Side-chain requirements of an antibody Fv directed at an Amphi-Trp domain-containing protein

Target sequence: MENVLLKSEEKKSRSDIVAFLKEIAVKIDSGTVKLVQGEQSLELVIPENLTFELKVEEKLKPNRPRKMQLEIELEWSEGEPSESVQLG

Starting Fv, heavy and light variable domains: VH: EVQLQQSGAEIVRSGASVKLSCAASGFSINRLLIHWVKQRPEQGLEWIGWIYPESGKTAYAPKFQGKATMTADTSSNTAYLQLSRLTSEDTAVYFCNGRIVGVMIGGSDYWGQGTTLTVSS VL: DVLMTQTPLSLPVSLGDQASISCRSSQSLDSLLEPNSLEWYLQKPGQSPKLLIYKASNRFSGVPDRFSGSGSGTDFTLKISRVEAEDLGVYYCFQSLVQPYTFGGGTKLEIK

The site on this Amphi-Trp domain-containing protein comprises a helical face from A19 to S30, strands running from T32 to I46, and loop residues including L6, E48, E78 and G79. Numbering is sequential along each chain; antibody residues are marked heavy or light, and all others belong to the target. Every structure and outcome described here is computed at the modelled interface, not measured. Each mutant is built on, and compared with, the best design so far, called the baseline.

The first mutant combines heavy Y52L, E54T and I105T. Heavy Y52 rests on target V45 and E78 and hydrogen-bonds to the latter, heavy E54 lies against E78 and bonds to the G79 backbone, and heavy I105 pairs backbones with S41. For this mutant, predicted affinity declines. The S41 pairing and V45 contact survive, but the hydrogen bonds to E78 and G79 disappear, a plausible cost of shorter side chains.

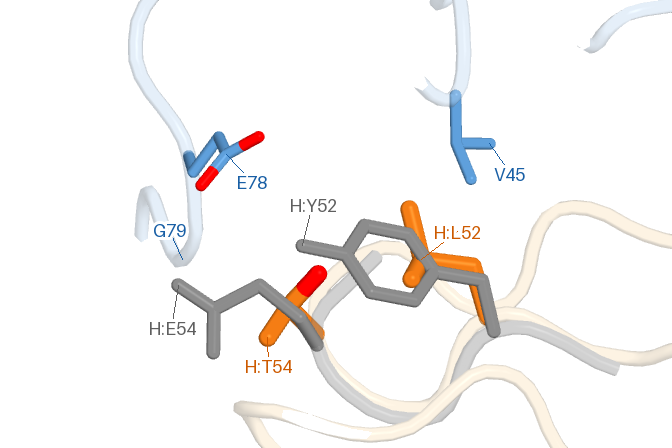
Heavy Y52L and E54T beside target V45, E78 and G79, with old side chains gray, new ones orange and target residues blue. Each close-up shows one of several predicted models, with close polar atoms joined by dashes; the text follows the consensus of the predictions, so the two can differ.

Heavy L33V shortens a CDR-H1 residue that grazes target T32, E43 and V45. The calculations indicate that the swap disfavors complex formation. Valine no longer reaches T32, suggesting that even light contact here helps fill the interface.

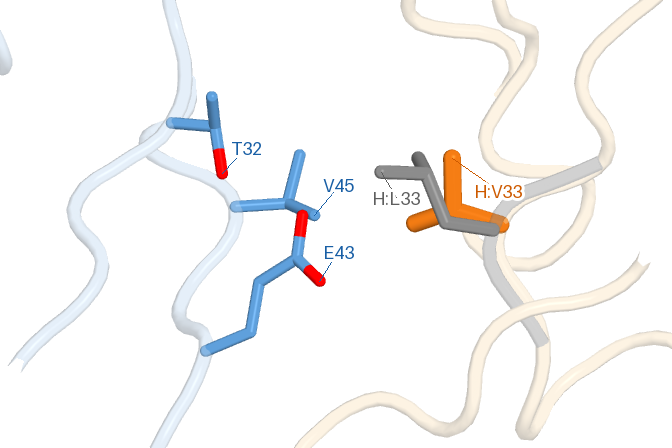
Heavy L33V with target T32, E43 and V45.

Heavy E54N is next joined by light E34W and N58E. Heavy E54 sits by target E78 and G79, light E34 touches K34 and forms a salt bridge with K27, and light N58 lies against E39. Following these swaps, the complex shows impaired predicted binding. The asparagine keeps the G79 bond, but tryptophan exchanges the salt bridge for contact with L35, and light E58 places like charges together at E39. Either electrostatic change could be responsible.

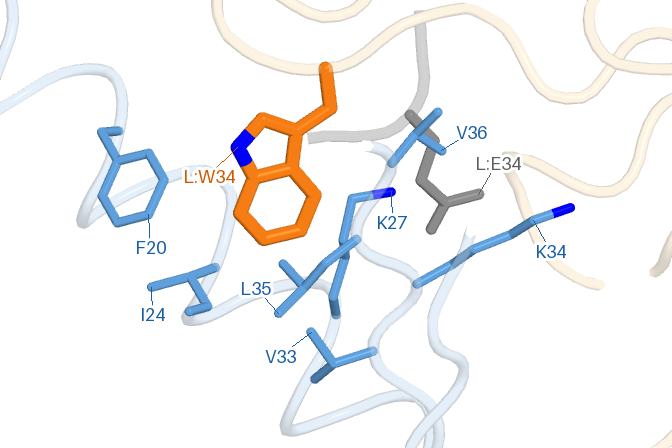
Light E34W among target F20, I24, K27 and V33 to V36.

Heavy L33S and E54D shorten both the leucine near target V45 and the glutamate beside E78 and G79. Against the baseline, the pair is computed to be far worse. Serine makes no steady contact, while aspartate keeps the G79 bond and the nearby like charge but no longer rests on E78. Lost packing is a likely cause, though the two shares cannot be separated.

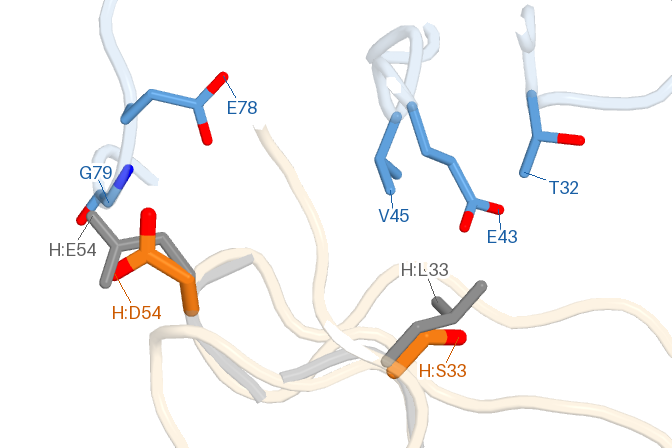
Heavy L33S and E54D with target T32, E43, V45, E78 and G79.

Light L97M alters a CDR-L3 residue whose backbone hydrogen-bonds to target K27. In the model, this mutant looks about as good as the baseline. The bond persists, as expected of a contact that does not involve the side chain.

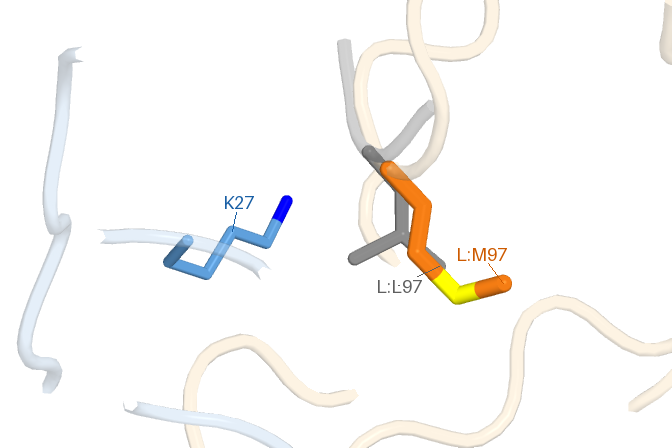
Light L97M beside target K27.

Heavy R99Y replaces an arginine lying close to the like charge of target K34. Predicted affinity falls sharply. Tyrosine bonds to S41 and leans on E43, while light L32 loses packing against E23. These contacts do not explain so large a decline; the arginine's charge may suit the nearby acidic residues.

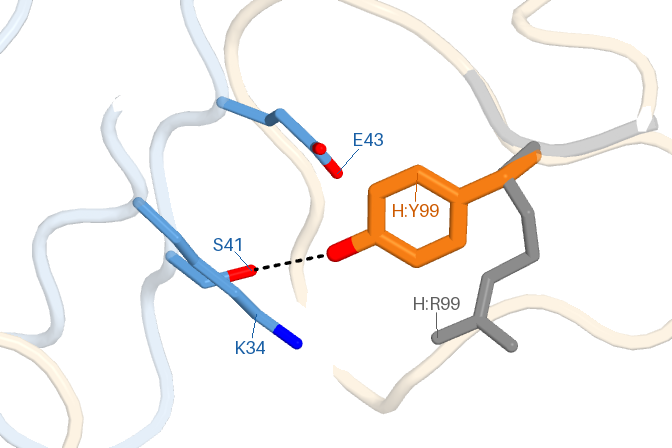
Heavy R99Y with target K34, S41 and E43.

Heavy E54G removes the side chain that lies against target E78 and G79. The calculations indicate that this strongly disfavors complex formation. The mutant cannot be placed reliably on the target, so its contacts are unknown. The glutamate may support the interface, or glycine may make CDR-H2 too flexible.

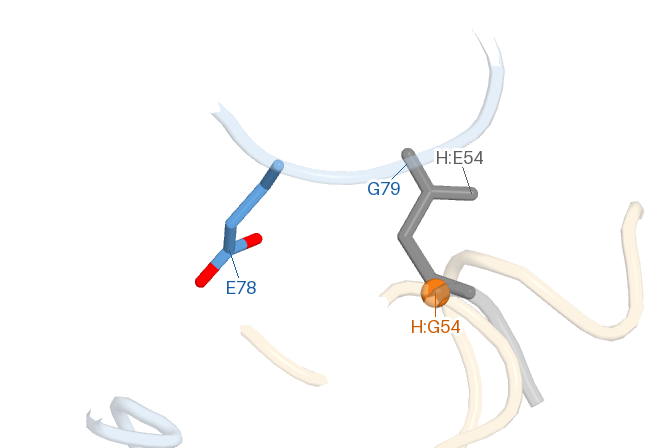
Heavy E54G beside target E78 and G79.

Heavy K57V, M104F and I105T are tested together. Heavy K57 touches target I46 and forms a salt bridge with E48, heavy M104 nestles among L6, Q40, S41 and L42, and heavy I105 pairs with the S41 backbone. Following the swaps, modelled binding is impaired. Valine contacts only V45, and the S41 pairing shifts to the phenylalanine, which loses L6, Q40 and L42. A rigid ring may fit here less well than flexible methionine, although no swap is isolated.

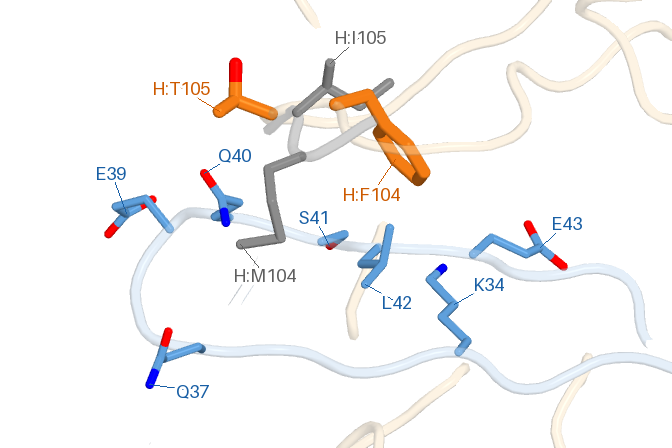
Heavy M104F and I105T with target K34, Q37 and E39 to E43.

Another mutant carries heavy R99N with light L97F and Q99G. Heavy R99 is near target K34, light L97 bonds to K27 through its backbone, and light Q99 brushes S30 and T32. The computed result is worse than the baseline. The K27 bond remains, but asparagine only skims E43, glycine makes no steady contact, and packing elsewhere on V45, E43 and E23 is lost. Removing the arginine again accompanies a decline, though other swaps may contribute.

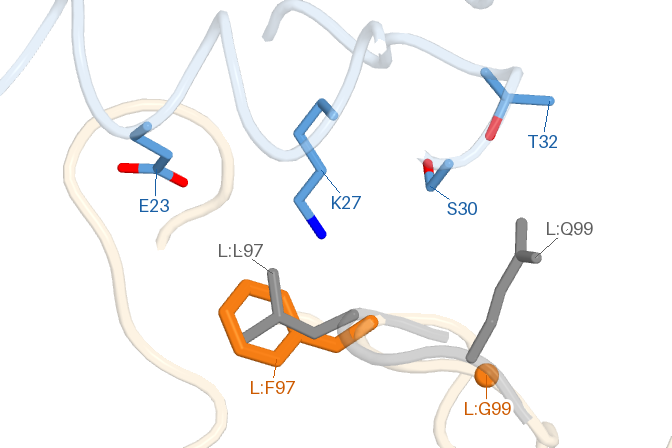
Light L97F and Q99G with target E23, K27, S30 and T32.

Heavy L33Y and I105T are combined with light S31F. The original residues respectively graze target T32, E43 and V45, pair with S41, and hydrogen-bond to E23. In the model, this mutant looks like a large step backward. No dependable binding arrangement emerges. Crowding by the aromatic rings and loss of the serine hydroxyl are possible causes.

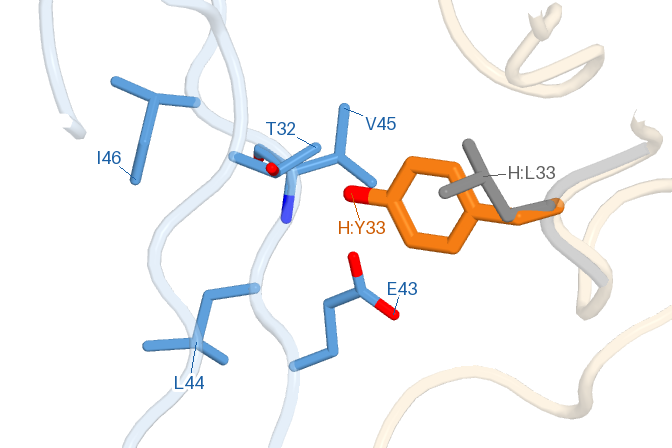
Heavy L33Y, laid onto the baseline pose, with target T32 and E43 to I46.

Heavy K57Q alone replaces the lysine that touches target I46 and pairs with E48. For this mutant, predicted affinity improves, and it becomes the baseline. Glutamine gives up the salt bridge and hydrogen-bonds to the I46 backbone. A neutral amide, cheaper to desolvate than lysine, may suit this strand edge, and the earlier valine could offer no such bond.

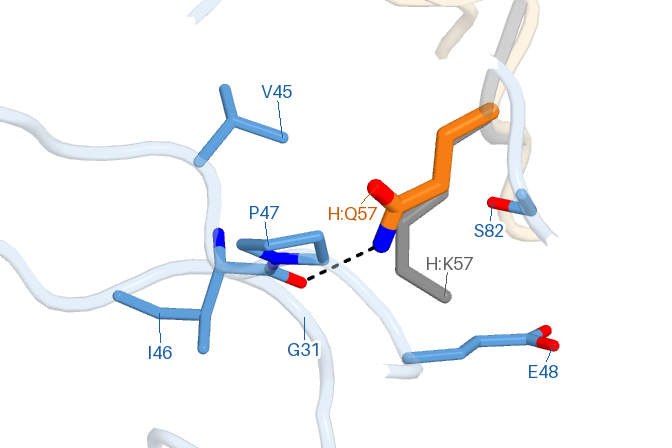
Heavy K57Q with target G31, V45 to E48 and S82.

Heavy I105V trims the residue paired with the target S41 backbone. The calculations indicate that the swap is roughly neutral toward complex formation, and it is not retained. The pairing is preserved, so the extra methyl group seems to add little.

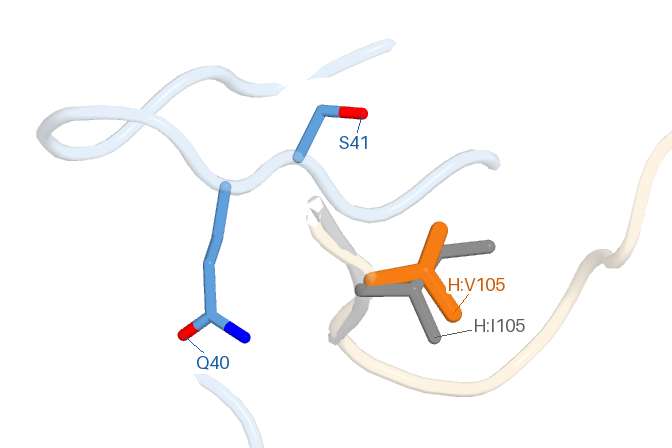
Heavy I105V beside target Q40 and S41.

Heavy G106K is introduced with light K55Q and S96F. Heavy G106 skims target E39 and Q40, light K55 rests on V36, and light S96 just reaches K27. Following these swaps, the complex shows improved predicted binding, and all three enter the baseline. The new lysine lies against Q40 and the phenylalanine against K34, while the glutamine lightly touches V36 and G38 to S41. Larger side chains at formerly small positions probably add useful contact, but the credit belongs to the set.

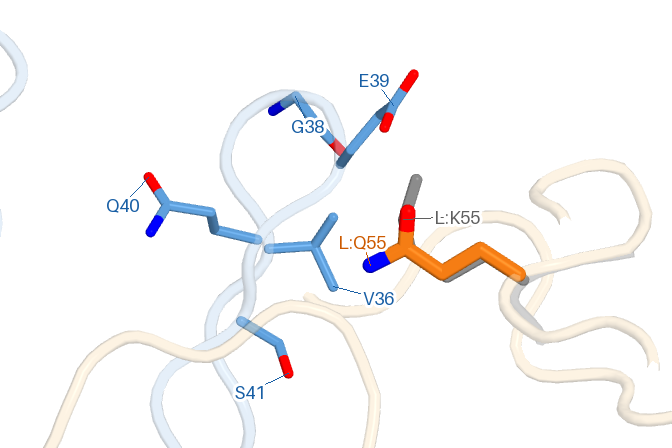
Light K55Q with target V36 and G38 to S41.

Heavy I105N accompanies light D30M and L32I. Heavy I105 pairs with target S41, light D30 has no steady contact, and light L32 lies on A19 and F20 with its backbone bonded to E23. Relative to the baseline, the mutant is computed to be worse. All three positions keep essentially the same contacts, leaving the decline unexplained.

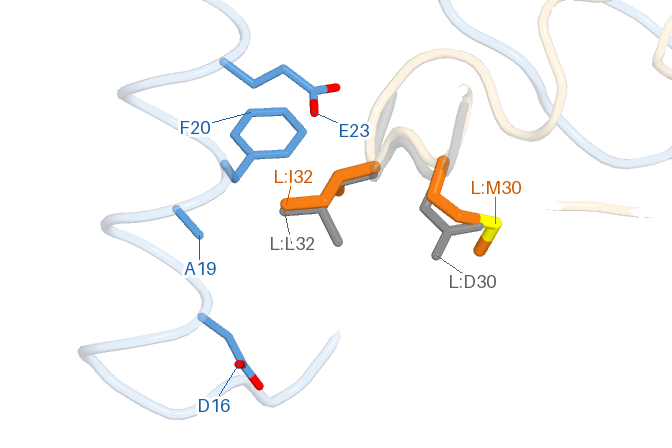
Light D30M and L32I with target D16, A19, F20 and E23.

Heavy S55N and I100P change two residues with no steady target contact. In the model, this mutant looks like an improvement, and it becomes the baseline. Asparagine just reaches target P47 and proline E43. Nearby, heavy L33 settles onto E43 and V45, and heavy V101 moves from E43 to V45. The gain may be indirect, perhaps through proline shaping CDR-H3, though neither swap is tested alone.

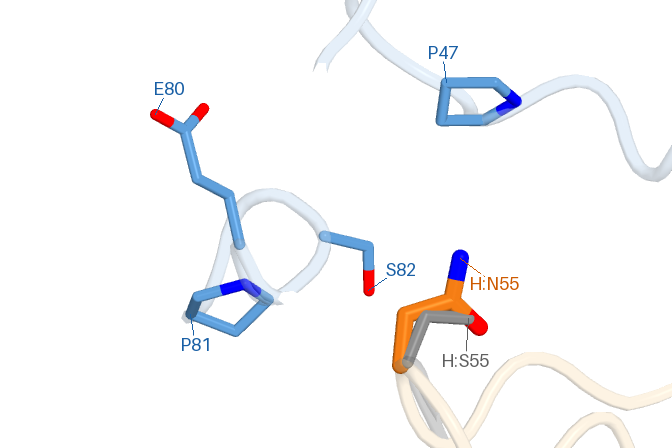
Heavy S55N with target P47 and E80 to S82.

Heavy V103T is combined with light P35N and L97E. Heavy V103 brushes target S41 and L42, light P35 rests on V36, and light L97 bonds to K27 through its backbone. Predicted affinity holds about steady, and the baseline stands. The glutamate adds a salt bridge with K27 but approaches the like-charged E23, while contact with V36 and packing by heavy L33 loosen. Gains and losses may cancel.

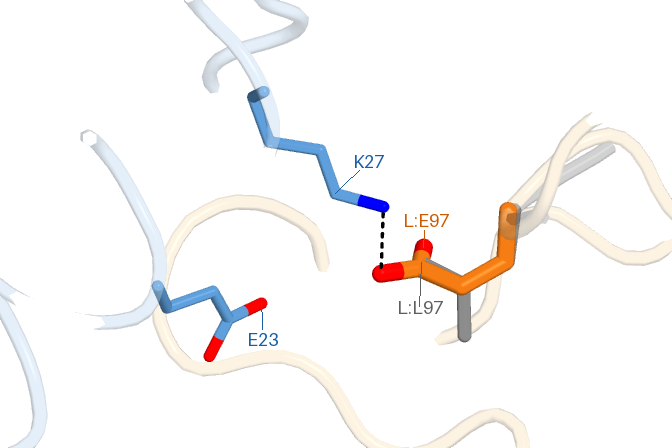
Light L97E with target E23 and K27.

Heavy K106T and light Q99E alter residues that respectively lie against target Q40 and graze S30 and T32. The calculations indicate that the pair disfavors complex formation. Both positions keep their contacts, although heavy L33 loosens from E43 and V45. The preceding mutant tolerates that loosening, so the added net negative charge, facing an acidic target, may matter more.

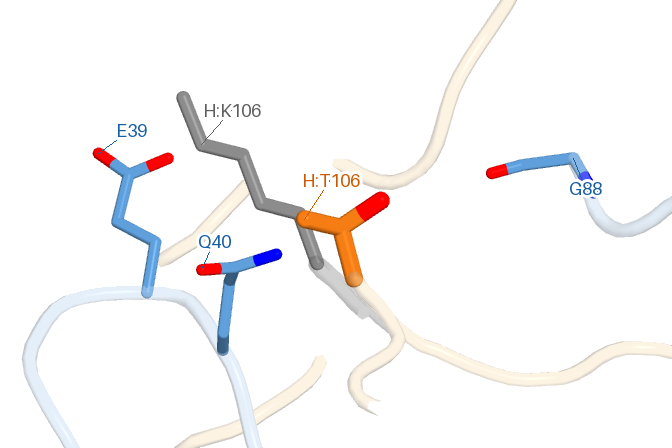
Heavy K106T with target E39, Q40 and G88.

The best design overall carries heavy S55N, K57Q, I100P and G106K with light K55Q and S96F. Its interface is modelled with confidence, and its predicted binding is far better than that of the starting Fv.

Final sequence: VH: EVQLQQSGAEIVRSGASVKLSCAASGFSINRLLIHWVKQRPEQGLEWIGWIYPENGQTAYAPKFQGKATMTADTSSNTAYLQLSRLTSEDTAVYFCNGRPVGVMIKGSDYWGQGTTLTVSS VL: DVLMTQTPLSLPVSLGDQASISCRSSQSLDSLLEPNSLEWYLQKPGQSPKLLIYQASNRFSGVPDRFSGSGSGTDFTLKISRVEAEDLGVYYCFQFLVQPYTFGGGTKLEIK

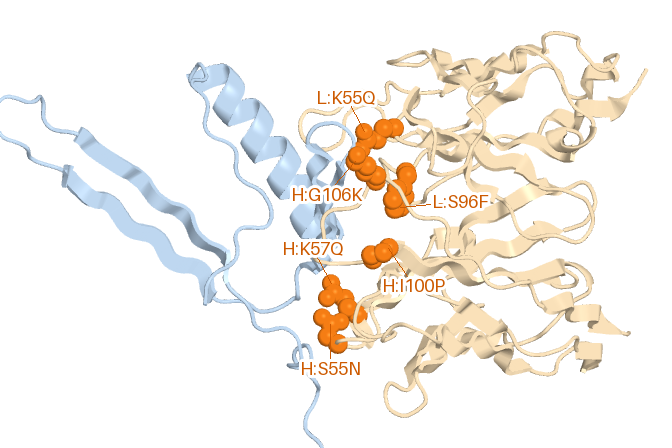
The final complex, with the target pale blue, the Fv pale orange and side chains that differ from the start as orange spheres.

The predictions favor a binder that follows the target's strands through backbone hydrogen bonds, from heavy G102 to E43, heavy I105 to S41 and light L33 to V36. Nonpolar side chains complete this core: light L32 and L33 on the helix around F20, heavy M104 among L6, Q40 and L42, heavy W50 on G31 and T32, and heavy L33 and V101 on V45. Around it, they favor hydrogen bonding by heavy Y52 and E54 at E78 and G79, an amide at heavy 57 for the I46 backbone, and light S31 and E34 facing E23 and K27. Lysine at heavy 106, phenylalanine at light 96 and proline at heavy 100 are supported only alongside their accompanying swaps.

Light 97 and heavy 105, which bond through the backbone, tolerate conservative swaps. The predictions argue against shrinking heavy L33, against glycine at heavy 54 and against replacing heavy R99, even though the last two positions sit near like charges. More tentatively, they disfavor aromatic rings at heavy 33, heavy 104 and light 31, and a new acid beside target E39.